Side-chain choices in a minibinder against a MarR family regulator

The binder covers a surface of helices and loops on a MarR family DNA-binding transcriptional regulator from Bacteroidota. One helical stretch offers alanine, leucine and valine among polar and acidic side chains, and nearby another helix ends in a loop containing glycine and aspartate.

Target sequence: MSVNQFKRGELYSVINGMASTAVARRLQKNLRNAGIDITIEQWTVLYHLWKEDCLSQQELCNRTYRDKPSITRLIDKLEKQKLLKRSSHKNDKRINLVCLTDAGRALQNVTLELANQTMDEALQDVNKEEIEIVKRVLQKVYDNLNPTSPEGSI

Starting minibinder, 89 residues: GLSLEEVIELFKEMLPIARERAKKADEANKVAEKDVDEELVIIAYKIPNVVFLRLIRKRDDKELNYGIYDRKTGQFMVFYDGKFYEVEL

The two are predicted to dock like this:
């Protein structure tokens, strides 16, 4: 099969490729232009902590779809910047939790506004029906590759 | 509510003291807080390379506007009515 016959690669380009990278690069640019010196990877860690504060490193790996060495490096950088901190779990001291600082919490709304600006730029001339179709298709792709749901209590 | 110019003026008044305290503070920390009136407060943070200002309505803690001062470049950005404006100091 030649590259010119690879129609499924075109789908990957839409779902997992250049469009996703272009959005990420634009958000990075918008953060830098506003003077907020964090990477998109760091922002993604903060994003999941804004949704639910005080998570274990393993929980962050699962939610970000990243491996543990990568998450550990991101946590170390954010802790050095004082945007998050490590603490011990109350009921099991072997579990280290990653929690937002006051400064980490304060970044939520301003960076979400920058994310909104980025999506407005990215979704120009894309209507609501098209967005819903894309969401449904991408969710189905994810579910096909992750058939055992980790969702349950815990 | 406040006009863009009024928000800029409030942030410009706060910024010198927030910048001075940011030199002494931990890497990221709340560095200043100033009541504007009975309805509004400005809270300032040191965030890596940034002095970050929030204008907050006290009764419900609604965040109305943001100021972002880049300590490396001296650029000052103000968020107002869904847009970021570059402001000369």
């Amino acid at each position: 099969m030649s590259v010119n016959q690879f129609k499924r690669g075109e789908l990957y380009s839409v779902i997992n490729g250049m469009a996703s990278t272009a959005v990420a690069r634009r958000l990075q640019k918008n953060l830098r232009n506003a003077g907020i010196d964090i990477t998109i990877e760091q922002w993604t860690v903060l994003y999941h902590l804004w949704k639910e504060d005080c998570l274990s490193q393993q929980e962050l790996c699962n939610r970000t779809y990243r491996d543990k060495p990568s998450i550990t490096r991101l946590i170390d950088k954010l802790e050095k910047q004082k945007l998050l901190k490590r603490s011990s779990h109350k009921n099991d001291k072997r579990i280290n939790l990653v929690c937002l600082t006051d400064a980490g919490r304060a970044l939520q709304n301003v960076t979400l506004e920058l994310a909104n600006q980025t999506m407005d730029e990215a979704l120009q001339d894309v209507n609501k029906e098209e967005i819903e179709i894309v969401k449904r298709v991408l969710q189905k792709v994810y579910d096909n590759l992750n058939p055992t749901s980790p969702e349950g209590s815990i | 509510g406040l006009s863009l110019e009024e928000v800029i003026e409030l942030f410009k008044e706060m910024l010198p003291i927030a910048r001075e305290r940011a030199k002494k503070a931990d890497e990221a920390n709340k560095v200043a807080e100033k009541d504007v009136d009975e309805e509004l407060v400005i809270i300032a943070y040191k965030i890596p390379n940034v002095v970050f200002l929030r204008l907050i309505r006290k009764r419900d803690d609604k965040e109305l506007n943001y100021g972002i001062y880049d300590r490396k470049t001296g650029q000052f950005m103000v968020f107002y009515d869904g847009k970021f404006y570059e402001v000369e100091l």

All structures and outcomes here are computed predictions, untested by experiment. Every substitution is in the binder, and each variant is made from, and compared with, the best design so far.

1. Problem: What does R54K mean for binding? Solution: It is predicted to impair it. Arg54, on the binder's third strand, only grazes the target's Ala106, yet with lysine the binder has no reliable placement on the target. Both side chains are positive, and so slight a contact does not explain the loss. Arg54 stays.

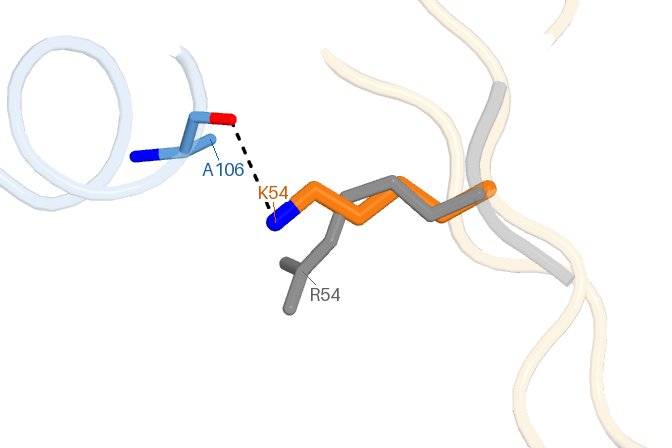
R54K beside the target's Ala106, with the old side chain gray, the new one orange and the target residue blue. In every panel, a dashed line is a polar contact in that particular model; the text goes by what most predictions agree on, which may be fewer bonds.

2. Problem: What does P48N do to the interaction with the target? Solution: Nothing notable; the modelled interaction holds. Asparagine in this binder loop rests against the target's Gln81, as proline does. Some packing appears elsewhere, but the binder's Asn49 loses its hydrogen bond to the target's Asp37, so gains and losses may cancel. The variant is set aside.

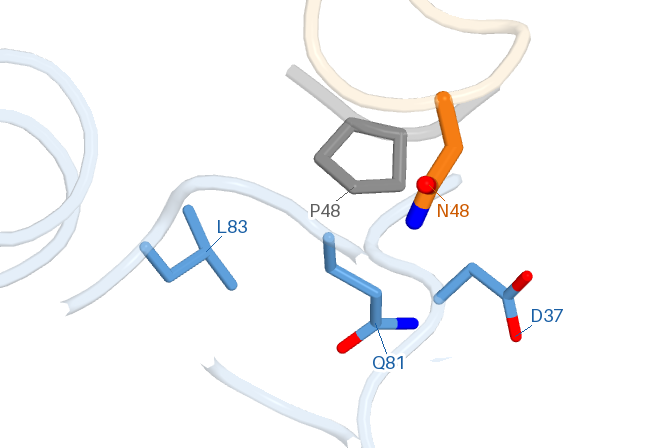
P48N with the target's Asp37, Gln81 and Leu83.

3. Problem: How would you characterise the effect of F79Y? Solution: Neutral: predicted binding is essentially unaltered. The ring on the binder's fifth strand still lies against the target's Glu113, and tyrosine adds a hydrogen bond to it. That bond may do little more than replace one to water. Phe79 stays.

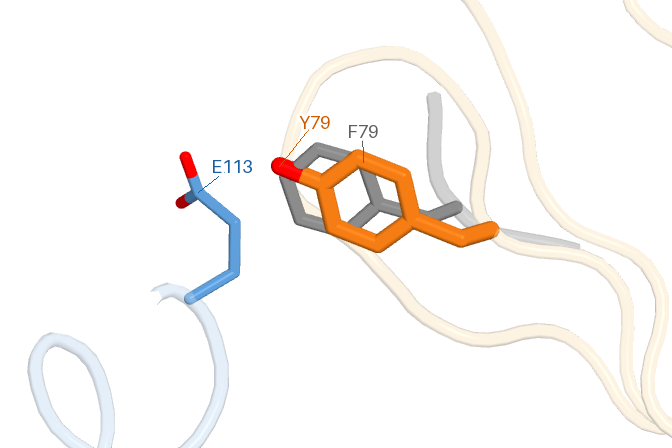
F79Y beside the target's Glu113.

4. Problem: What do Y66F and D70N together do to binding? Solution: They greatly enhance predicted binding. On the binder's fourth strand, Phe66 keeps tyrosine's contacts with the target's Asn109 and Val110 and also reaches Glu113. On the same strand, Asp70 lies against the target's Gly35, whereas Asn70 meets the target's Ala34 and hydrogen-bonds to the backbone of its Asn33. An amide can donate a hydrogen bond to the carbonyls exposed at a helix end, which aspartate cannot. That may help, though neither substitution is tested alone. Both are carried forward.

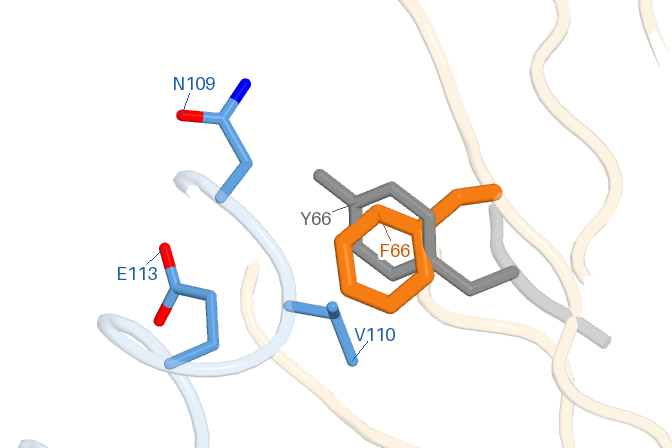
Y66F with the target's Asn109, Val110 and Glu113.

5. Problem: What does Q75T mean for binding? Solution: No real effect is predicted. Gln75, on the binder's fifth strand, just brushes the target's Asn33, and threonine makes no lasting contact. The position seems peripheral, and the substitution is not kept.

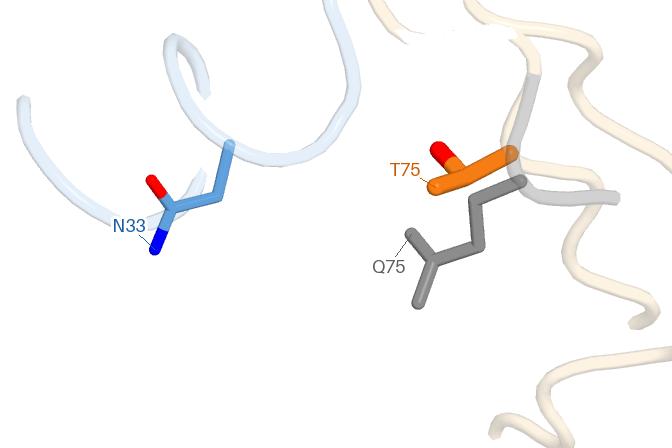
Q75T with the target's Asn33.

6. Problem: What does F66W do to the interaction? Solution: Little changes in the computed interaction. Tryptophan covers the same target residues as phenylalanine: Asn109, Val110 and Glu113. Elsewhere, the binder's Asn49 regains its hydrogen bond to the target's Asp37, while the binder's Asn70 loses its bond to the target backbone. The larger ring appears to fit without net benefit, and Phe66 stays.

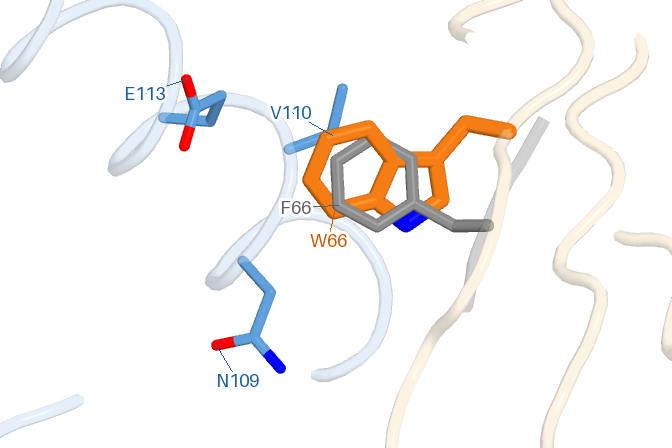
F66W with the target's Asn109, Val110 and Glu113.

7. Problem: How would you characterise the effect of P48E with F52H? Solution: Strongly unfavourable: predicted binding suffers badly. The binder's Pro48 only skims the target, whereas Glu48 hydrogen-bonds to the target's Gln81 but brings negative charge close to its Asp37. On the binder's third strand, His52 keeps phenylalanine's contacts with the target's Ala106 and Val110, setting a polar ring on nonpolar side chains. Charge repulsion, the cost of burying histidine, or both may be responsible. Neither is kept.

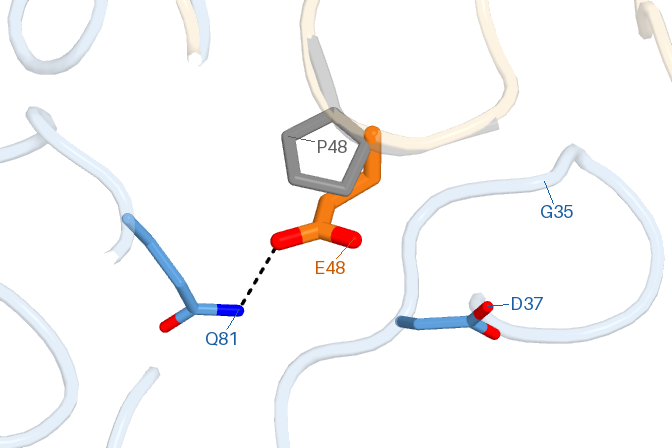
P48E with the target's Gly35, Asp37 and Gln81.

8. Problem: What do K30R and I47T do to binding? Solution: They severely impair modelled binding. Ile47, on the binder's second strand, sits against the target's Leu107; the smaller, polar threonine gives this up and merely grazes the target's Leu83. On the first strand, Lys30 has no stable target contact, and arginine scarcely reaches the target's Asp102. Lost hydrophobic packing is the likelier cause, although the pair is not separated. Both are dropped.

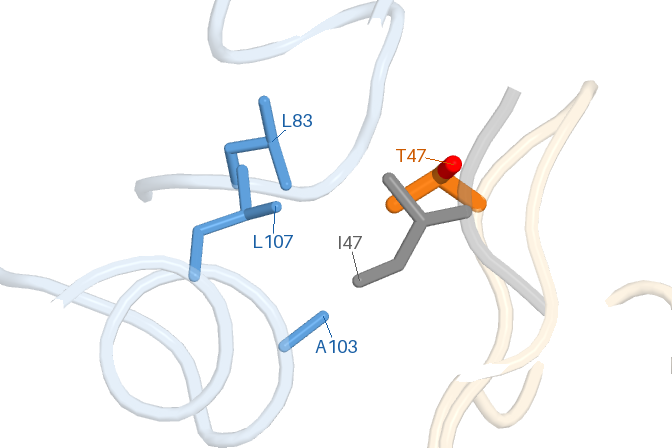
I47T with the target's Leu83, Ala103 and Leu107.

9. Problem: What do F66H and F79K mean for binding? Solution: They are predicted to impair it greatly. The binder's Phe66 covers the target's Asn109, Val110 and Glu113, and its Phe79 also meets that glutamate. With histidine and lysine, no dependable bound arrangement emerges, even though lysine could in principle pair with glutamate. This patch probably needs broad nonpolar cover, and both phenylalanines stay.

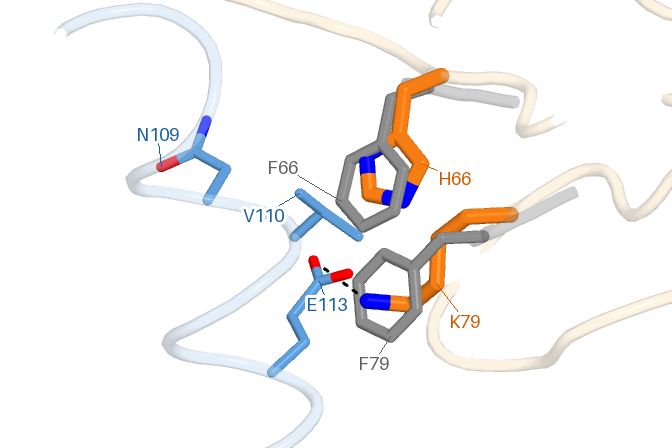
F66H and F79K with the target's Asn109, Val110 and Glu113.

10. Problem: What does Y45L do to the interaction? Solution: It loosens the predicted interaction. Tyr45, on the binder's second strand, lies across the target's Asp102, Ala103 and Ala106, while leucine hardly reaches them. A flat ring apparently spans this part of the helix better than a shorter, branched side chain. Leucine is not kept.

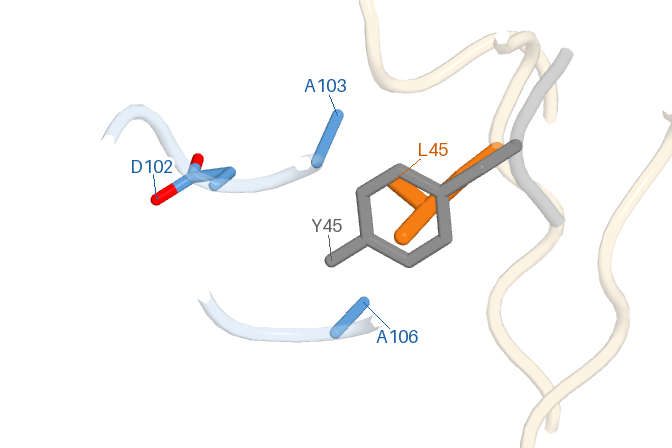
Y45L with the target's Asp102, Ala103 and Ala106.

11. Problem: How would you characterise P48N in the design carrying Y66F and D70N? Solution: Favourable: computed binding improves. Proline here makes only glancing contacts, whereas asparagine settles against the target's Asp37 and hydrogen-bonds to its backbone. The binder's Asn49 also gains a backbone-to-backbone bond with the target's Gly35, although the binder's Glu27 loses its salt bridge to the target's Lys82. The same substitution is neutral in variant 2, so its value seems to depend on how the surrounding interface seats this loop. It is carried forward.

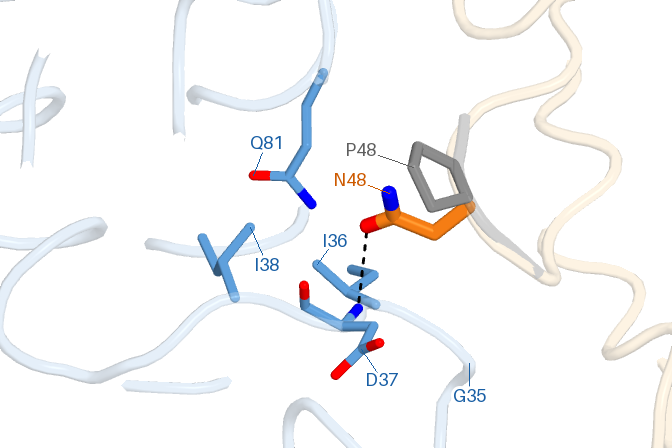
P48N with the target's Gly35, Ile36, Asp37, Ile38 and Gln81.

12. Problem: What does N70Y do to binding? Solution: It sharply impairs predicted binding. The binder's Asn70 hydrogen-bonds to the backbone of the target's Asn33 and touches its Ala34; with tyrosine, the complex cannot be modelled with confidence. The bulky ring presumably cannot reproduce the small amide's fit at the helix end. Asn70 stays.

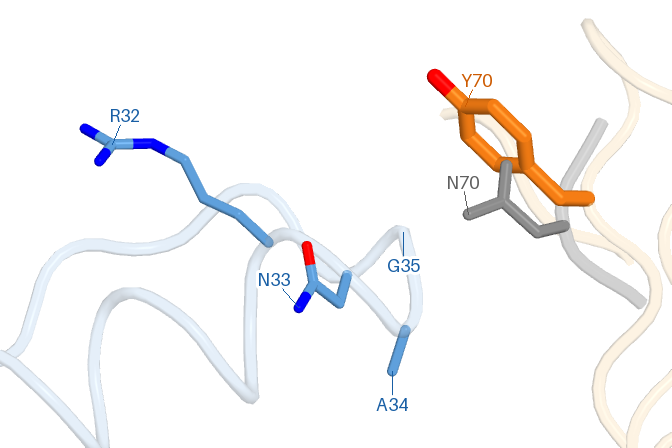
N70Y with the target's Arg32, Asn33, Ala34 and Gly35.

13. Problem: What do A28E and F84W mean for binding? Solution: They are expected to weaken it. Ala28, in a binder loop, rests on the target's Lys82, which glutamate only brushes despite its opposite charge. Phe84, on the binder's sixth strand, meets the target's Glu113 and Leu114, while tryptophan retains just Leu114. The binder's Asn49 also loses its backbone bond to the target's Gly35. Either larger side chain may shift the fit, and neither is kept.

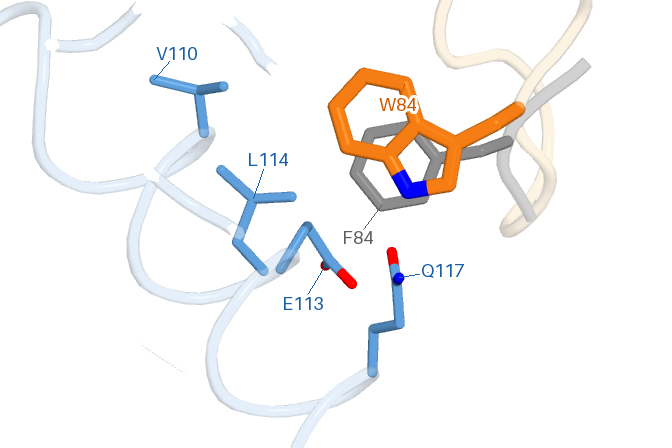
F84W with the target's Val110, Glu113, Leu114 and Gln117.

14. Problem: What does F52L do to the interaction? Solution: It tightens the modelled interaction. Leucine sits on the target's Ala106 and Val110 just as phenylalanine does, so the contacts alone do not explain the gain. A smaller side chain that remains nonpolar may fit more comfortably. Leu52 is carried forward.

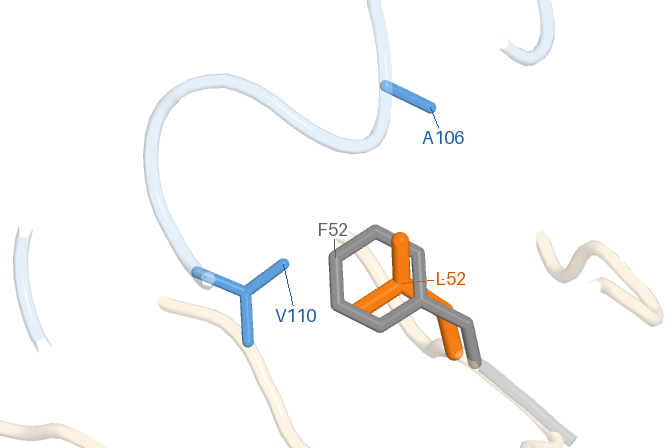
F52L with the target's Ala106 and Val110.

15. Problem: How would you characterise the effect of Y45F with V50A? Solution: Favourable: predicted binding improves. The binder's Phe45 keeps tyrosine's contacts with the target's Asp102, Ala103 and Ala106. On the binder's third strand, Ala50 touches the target's Gly35 as valine does and adds a backbone-to-backbone hydrogen bond with it. The smaller side chain may let the chains approach more closely, but the credit cannot be divided. Both are kept.

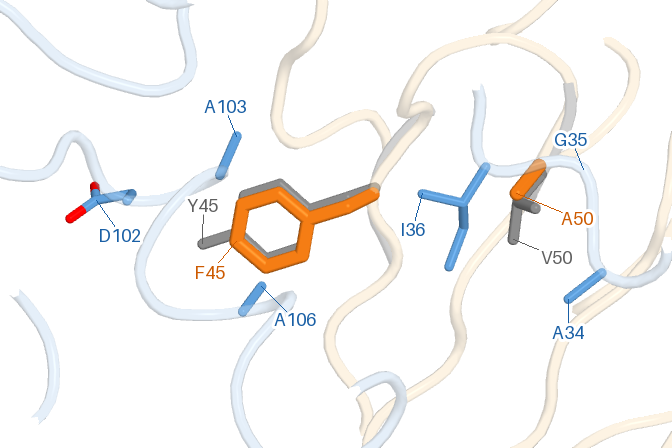
Y45F and V50A with the target's Ala34, Gly35, Ile36, Asp102, Ala103 and Ala106.

The best design overall is variant 15, which carries Y45F, P48N, V50A, F52L, Y66F and D70N. It is predicted to bind far better than the start, with a confidently modelled interface.

Final sequence: GLSLEEVIELFKEMLPIARERAKKADEANKVAEKDVDEELVIIAFKINNAVLLRLIRKRDDKELNFGIYNRKTGQFMVFYDGKFYEVEL

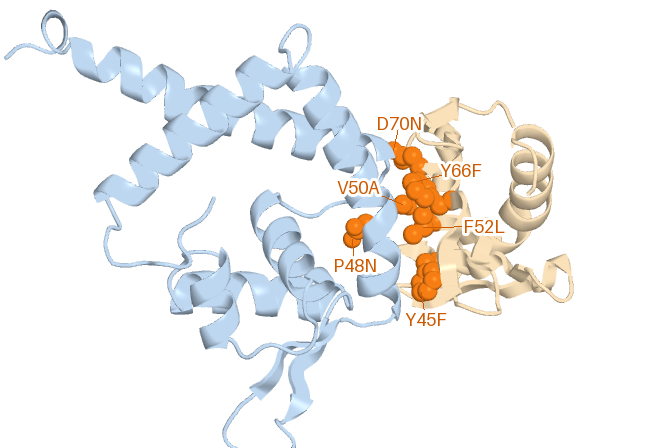
The whole final complex, with the target pale blue, the binder pale orange and side chains that differ from the start as orange spheres.

What does this target want from a binder? Along the target's helical surface from Asp102 to Leu114, the predictions favour nonpolar cover: an aromatic ring at binder position 45, isoleucine at 47, leucine at 52, and phenylalanines at 66, 79 and 84. Tryptophan at 66 and tyrosine at 79 are tolerated without benefit. Arginine is preferred to lysine at 54, for unclear reasons.

From the target's Asn33 to Asp37, the predictions favour compact residues that hydrogen-bond to exposed backbone. These are asparagines at binder positions 48 and 70, together with the binder's Asn49 and Ala50, whose backbones meet the target's Gly35.

The predictions argue against leucine at binder position 45 and tyrosine at 70. Less certainly, because the evidence comes from paired substitutions, they also disfavour negative charge near the target's Asp37, threonine at binder position 47, histidine at 52 or 66, lysine at 79, and extra bulk at 28 or 84.